A nanobody against levodione reductase

The starting design is a 120-residue nanobody directed at bacterial levodione reductase. All structures and binding outcomes described here are computed predictions, and none comes from a laboratory measurement.

Target sequence: MKIDFTGKVALITGAGSGMGLATAEAFLDAGASVVLSGNNYESIKEQADRLSAKGKTLALKCDVSNEQEVKALIENTVKEFGRIDAAYNNAGIMPPFAEIAEADTEDFISVHDVNLKGVWLCVKYQVQQMLKQGSGTIVNCASMGAIDGVAGRTIYCSTKHGVVGITKSAALEYASKGIRINAVCPGVIDTPMVSTMLTGEADVLNALINQVPIKRLGRADEIAQAVLWLSSEASSFVVGHSLVVDGGITIQ

Starting nanobody: QVQLVESGGALVQPGGSLRLSCAASGRTSLIYGTRWYRQAPGKEREWVAYINMKGTMTLYEDSVKGRFTISRDDARNTVYLQMNSLKPEDTAVYYCAAGVEYFFISVTYWGQGTQVTVSS

The predicted pose of the binder on its target:
């Protein structure tokens, strides 16, 4: 599907790698100007420079758990491009595996600060700007862990279930004001982190793939296309939805 | 893969102390936590202590609380079990076990064990 974002501005958090980077590239391929945001400025600057061959890019450092940095991210996006038409809130972290009785409370705090508070802060300031425009779309990155429970992942899953809650509530508040807010729920996506983890572990990789009905990992660009669709006029009647893109893993 | 080698087991008198080491090699960055177990002759293997990857969470079986301390040295990829006030009932083969997580798949890797004998 070819979706046209010519003249539009897209803001992506967690844009230095994986699904965030693939989504930034997909918006550029669709004609948007793109702000790539991440906690590691050097990494996102490198990617923004590489992608500038496709269209206008801007790299901005932002720790989404820090309210002043999120506020500045929105302000500086508007200063450079004048508006925000689409936002993809993709920044997130995963704590180490731990059964709840063995889990570290500091991991709970730090992961909630990024995955839950960070999304809430981004939505807050994105909506403030979009209200001035009378229009906009927001896609929050949830997870299959927003749909199912995952043993050893109580901290992560609680944040991703919470992202769905933010999505639904905020969507109801602003749908009549031209602002649509949805979530994407990725399954297991082949990213550099996953590839590195599984190098030389063919049996583990096969076991993981066998759990997925489509019998492969998802690609980052498959998530990116879902985000573009949710950000486009083609989804104009989709409000507060959690779109599962997981190769069937959660319907079993 | 992860390989674990225990060392430090010895014969000691009641009230003595030992420090066991569990040295990890291979894909050690994937370890989420390390456990010590022990197995006395004719008995089932029992959990003794746990430490997470960051060293911020430690847990102990009730009979060893206050006497045993689990710790880690990241530079050496080594987990220690400091055993104080040893009792004859602490006599066992002590095993370390590392939990490694590959998304939804959890694998436990075991060391060969080291013998601790507490007798007068």

Residues are numbered sequentially along each chain, without an antibody numbering scheme. All three binding loops meet the target. CDR1 reaches target Phe97 and the stretch from Thr196 to Glu201, while CDR2 lies along an acidic patch formed by target Glu102, Asp104 and Asp107. CDR3 pairs with target Arg153 and sets large side chains against a nonpolar surface that includes target Val188, Val204 and Leu208. Each round modifies the current lead, meaning the best design so far.

1. With aspartate in place of Glu101 in CDR3, the variant comes out ahead in the prediction and becomes the current lead. Both acids rest against target Phe97 and form a salt bridge with target Arg153, but aspartate also hydrogen-bonds to the Phe97 backbone. Being one methylene shorter, it probably holds its carboxylate where it can serve both partners.

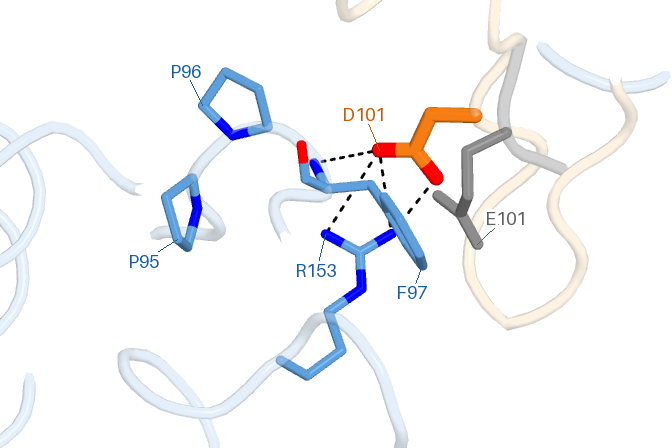
Aspartate in place of Glu101, with the old side chain gray, the new one orange, and target Pro95, Pro96, Phe97 and Arg153 blue. Dashes in these pictures mark polar contacts in a single prediction; the text goes by what most predictions agree on, which may be fewer bonds.

2. Serine in place of Thr56 and tyrosine in place of Met57, both in CDR2, put the design behind in the prediction. Serine preserves the hydrogen bond to target Asp104. Tyrosine stays against target Glu102 and gains packing and a backbone hydrogen bond at target Ala101, but gives up methionine's contact with Asp104. Binder Leu59 also loses touch with target Glu102. The rigid ring may fit less well than a flexible chain, though this round does not separate the replacements. Neither is kept.

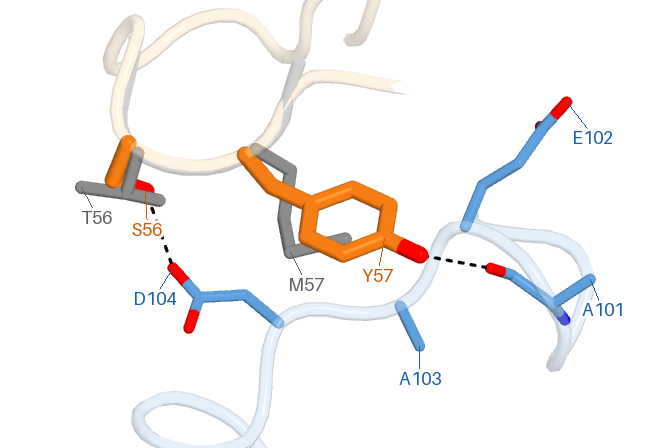
Serine in place of Thr56 and tyrosine in place of Met57, beside target Ala101 through Asp104.

3. Glycine in place of Phe103 in CDR3 leaves the prediction about level, and the lead stands. The ring's contacts with target Met94 and Met197 vanish, as do those of binder Ile105 with target Val204 and Leu208. The hydrogen bond to target Arg153 survives because it comes from the binder's backbone. The contacts do not explain why shedding so much packing costs so little.

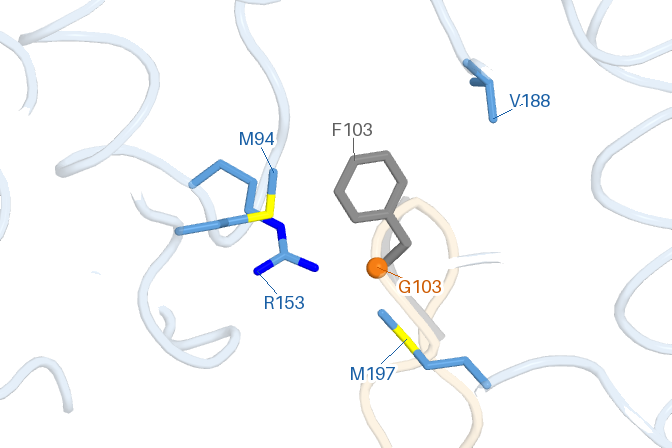
Glycine in place of Phe103, among target Met94, Arg153, Val188 and Met197.

4. Given tyrosine in place of Asp101, the design falls far behind in the prediction. The ring lies against target Phe97 and Arg153, but the salt bridge and the hydrogen bond to the Phe97 backbone are gone, and packing shifts elsewhere. Bulk is apparently a poor substitute for a negative charge beside this arginine, and aspartate stays.

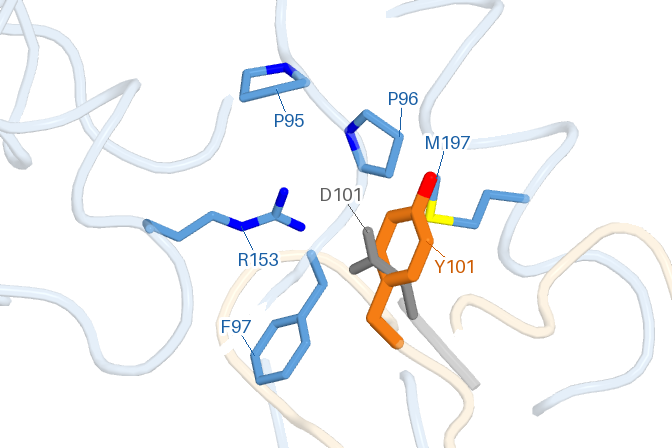
Tyrosine in place of Asp101, near target Pro96, Phe97, Arg153 and Met197.

5. Leucine in place of Tyr32 in CDR1 comes out far behind in the prediction and is dropped. Tyrosine rests on target Phe97, whereas the variant cannot be placed reliably on the target, so its contacts are unknown. A branched aliphatic side chain may be unable to reproduce the fit between aromatic rings.

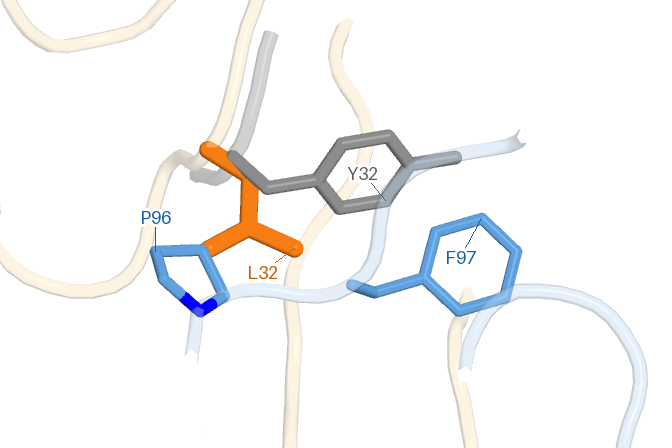
Leucine in place of Tyr32, with target Pro96 and Phe97.

6. This round combines asparagine in place of Leu30 with serine in place of Thr56, and the prediction is essentially a tie. In CDR1, leucine sits against target Met197, which asparagine only grazes. Serine again holds the hydrogen bond to target Asp104. Both positions seem tolerant, which points to Tyr57 as the likelier cause of the setback in round 2. The lead is unchanged.

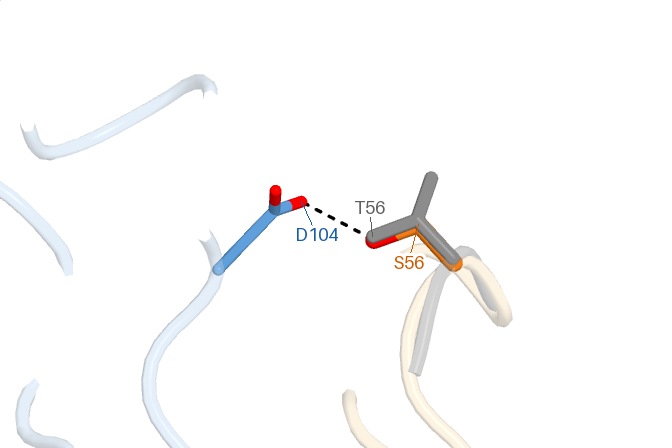
Serine in place of Thr56, next to target Asp104.

7. With leucine in place of Tyr50 in CDR2, the prediction puts the variant far behind, and it is set aside. Tyrosine lies against target Glu102, but the leucine variant yields no trustworthy arrangement of the complex. The broad ring may support that glutamate or help to shape this face of the nanobody.

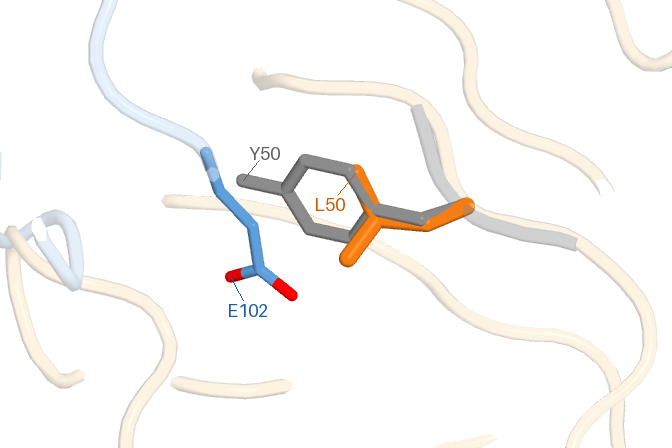
Leucine in place of Tyr50 near target Glu102, with the variant laid onto the earlier design's pose.

8. Serine in place of Asn52 in CDR2 finishes behind the current lead in the prediction. Asparagine merely brushes target Asp104, while serine hydrogen-bonds to target Glu102. Binder Lys54 also gains hydrogen bonding to that glutamate, and binder Tyr50 leaves it to bond with target Glu99. Meanwhile, binder Arg35 loses its salt bridge to target Glu102, and binder Leu30 parts from target Met197. The new bonds seem not to repay what the rearrangement costs, so asparagine remains.

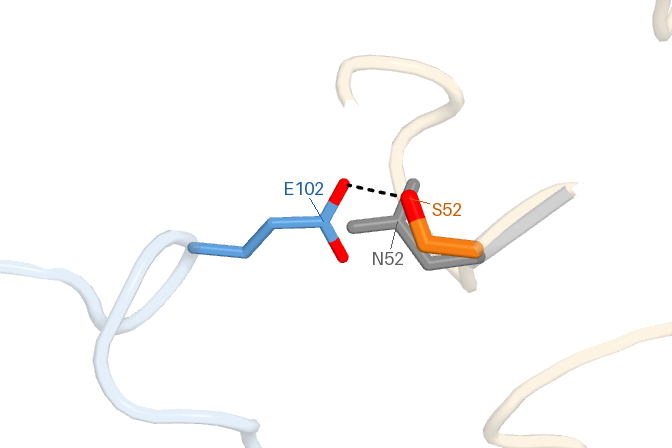
Serine in place of Asn52 near target Glu102, with the old binder laid onto the new pose.

9. Methionine in place of Tyr50, together with tyrosine in place of Phe104, runs about even with the lead in the prediction. Methionine maintains the contact with target Glu102. In CDR3, the new tyrosine keeps phenylalanine's contacts with target Val188 and Leu208, adds Val194, and hydrogen-bonds to the backbone of target Ile189. Binder Met57 and Ile105 lose some packing. The replacements could each be neutral or could cancel, and the pair is not adopted.

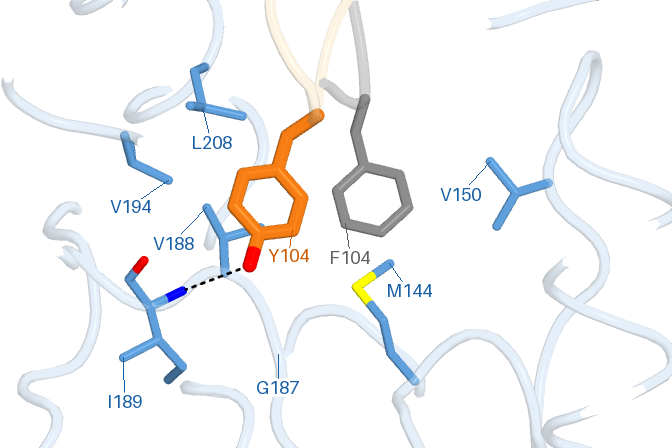
Tyrosine in place of Phe104, with target Val188, Ile189, Val194 and Leu208 among its neighbors.

10. Histidine in place of Tyr50 comes out behind in the prediction, so tyrosine stays. Either ring lies against target Glu102, and the contacts alone do not account for the difference. Since histidine costs less than leucine did, a flat or extended side chain may suit the site better than a short, branched one.

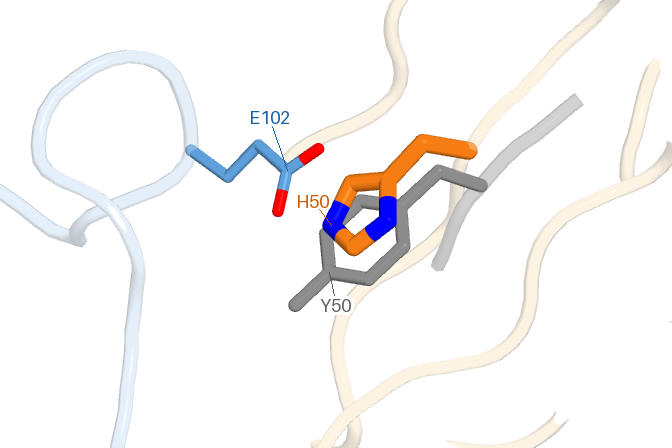
Histidine in place of Tyr50, beside target Glu102.

11. Tyrosine in place of Phe104, this time alone, moves ahead in the prediction and gives a new lead. The ring retains target Val188 and Leu208, gains Val194, and again hydrogen-bonds to the backbone of target Ile189, although binder Ile105 slips off target Val204. The added hydroxyl probably satisfies a backbone group in an otherwise nonpolar site. By inference, Met50 offset this benefit in round 9.

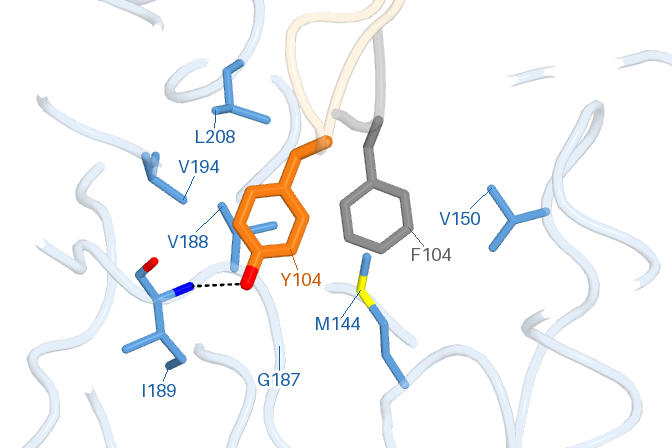
Tyrosine in place of Phe104, amid target Met144, Val150, Val188, Ile189, Val194 and Leu208.

12. A variant with isoleucine in place of Thr58 and alanine in place of Ser106 comes out ahead in the prediction, and both replacements are carried forward. Position 58 in CDR2 has no consistent contact with the target before or after, and position 106 in CDR3 touches target Phe97 in both forms. Alanine may suit that nonpolar ring better, or isoleucine may steady its own strand. The contacts offer no explanation, and neither replacement can be credited alone.

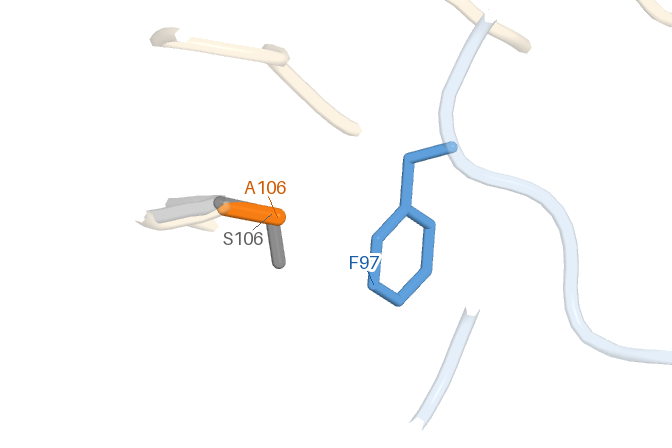
Alanine in place of Ser106, next to target Phe97.

13. Tyrosine in place of Arg27 in CDR1 leaves the design behind in the prediction and is not retained. Arginine hydrogen-bonds to the backbone of target Thr196, Met197 and Thr199, leans on Met197, and forms a salt bridge with target Glu201. Tyrosine keeps only the bond to Thr199 and rests against Glu201. A neutral hydroxyl presumably cannot match a charged group with several donors at this helix end.

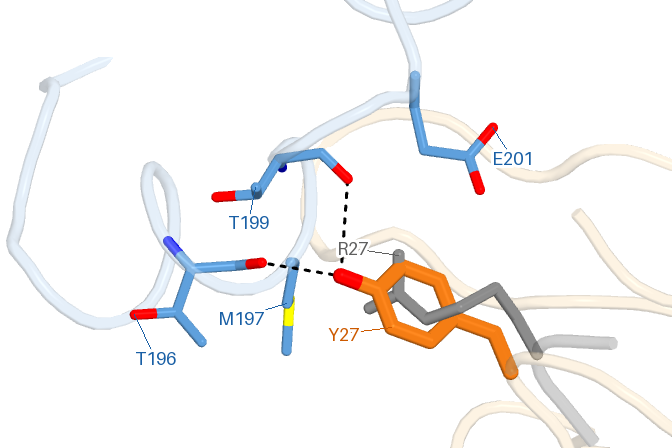
Tyrosine in place of Arg27, with target Thr196, Met197, Thr199 and Glu201.

14. With phenylalanine in place of Tyr102 in CDR3, the prediction hardly moves, and the lead keeps its tyrosine. The ring still lies against target Leu198, Glu201 and Val204, and only the hydrogen bond to Glu201 disappears. The ring therefore seems to matter more than its hydroxyl, in contrast to the hydroxyl that helped at binder position 104.

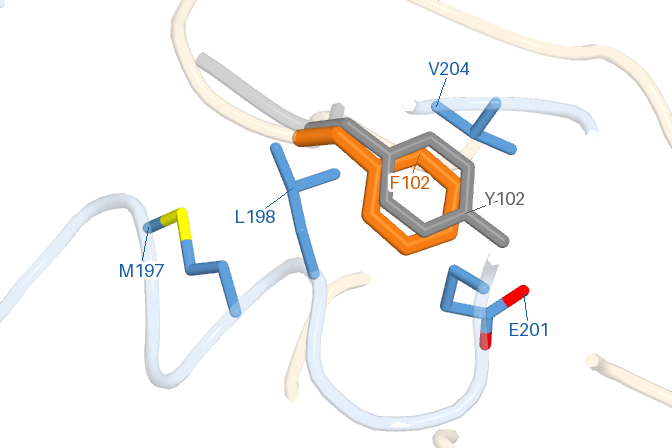
Phenylalanine in place of Tyr102, near target Met197, Leu198, Glu201 and Val204.

15. Isoleucine in place of Asp101 and lysine in place of Tyr102 send the variant far behind in the prediction, and both are discarded. No dependable pose emerges. Isoleucine removes the acid that engaged target Arg153 and the Phe97 backbone, while lysine puts a charge where a ring covered target Leu198 and Val204. Round 4 suggests that losing the acid could be enough, but the share of each replacement is unknown.

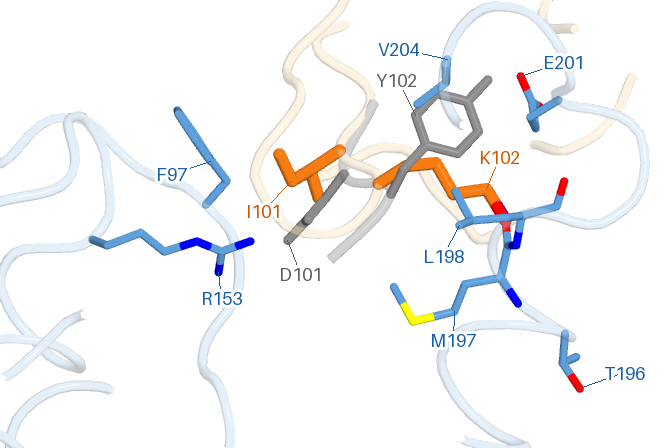
Isoleucine in place of Asp101 and lysine in place of Tyr102, with target Phe97, Arg153, Leu198, Glu201 and Val204.

16. Asparagine in place of Arg35 in CDR1 ends up far behind the current lead in the prediction. Arginine forms a salt bridge with target Glu102, whereas the shorter, neutral asparagine makes no lasting contact. Binder Tyr50 gains a hydrogen bond to that glutamate, but binder Arg27 and Thr56 lose theirs to target Thr196 and Asp104, respectively. The salt bridge probably helps to position the wider interface, in keeping with round 8, and arginine stays.

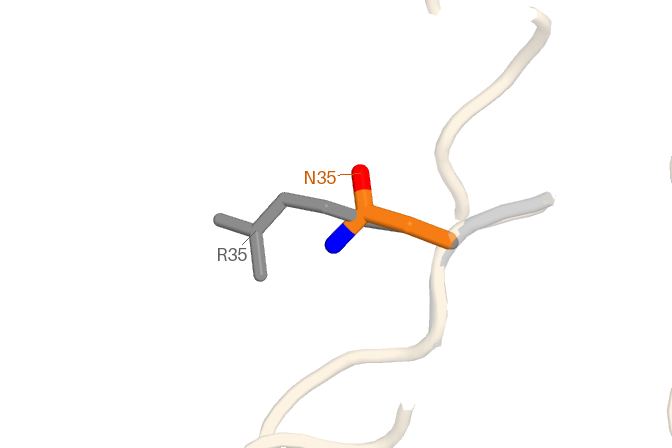
Asparagine in place of Arg35, with the old binder laid onto the new pose.

The best design overall is the lead from round 12, which comes out far ahead of the start in the prediction and has a confidently modelled interface. It differs from the start by Ile58, Asp101, Tyr104 and Ala106.

Final nanobody: QVQLVESGGALVQPGGSLRLSCAASGRTSLIYGTRWYRQAPGKEREWVAYINMKGTMILYEDSVKGRFTISRDDARNTVYLQMNSLKPEDTAVYYCAAGVDYFYIAVTYWGQGTQVTVSS

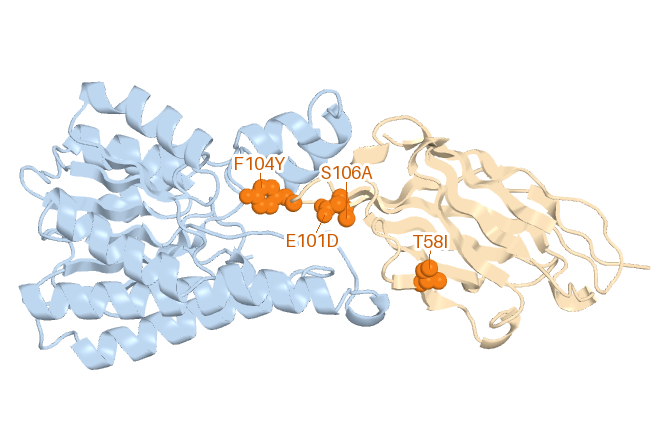
The whole final complex, with the target pale blue, the binder pale orange, and the side chains that differ from the start as orange spheres.

Against this target, the predictions favor well-placed charges supported by aromatic packing. The charges are a short acid at binder position 101 for target Arg153 and the Phe97 backbone, an arginine at 35 for target Glu102, and an arginine at 27 for target Glu201 and the nearby backbone. Tyrosine is favored at binder position 32 against target Phe97, at 50 against target Glu102, and at 104, where it reaches the backbone of target Ile189. Either tyrosine or phenylalanine serves at binder position 102. Binder Ile58 and Ala106 are favored as a pair, while positions 30, 56 and 103 tolerate the replacements tried.

The predictions disfavor neutralizing those charges, exchanging binder Tyr32 or Tyr50 for leucine, shrinking the ring at 50 and, probably, placing a ring at 57. They also caution against a new hydrogen bond that comes at the expense of an existing salt bridge and its surrounding packing, as with serine at binder position 52.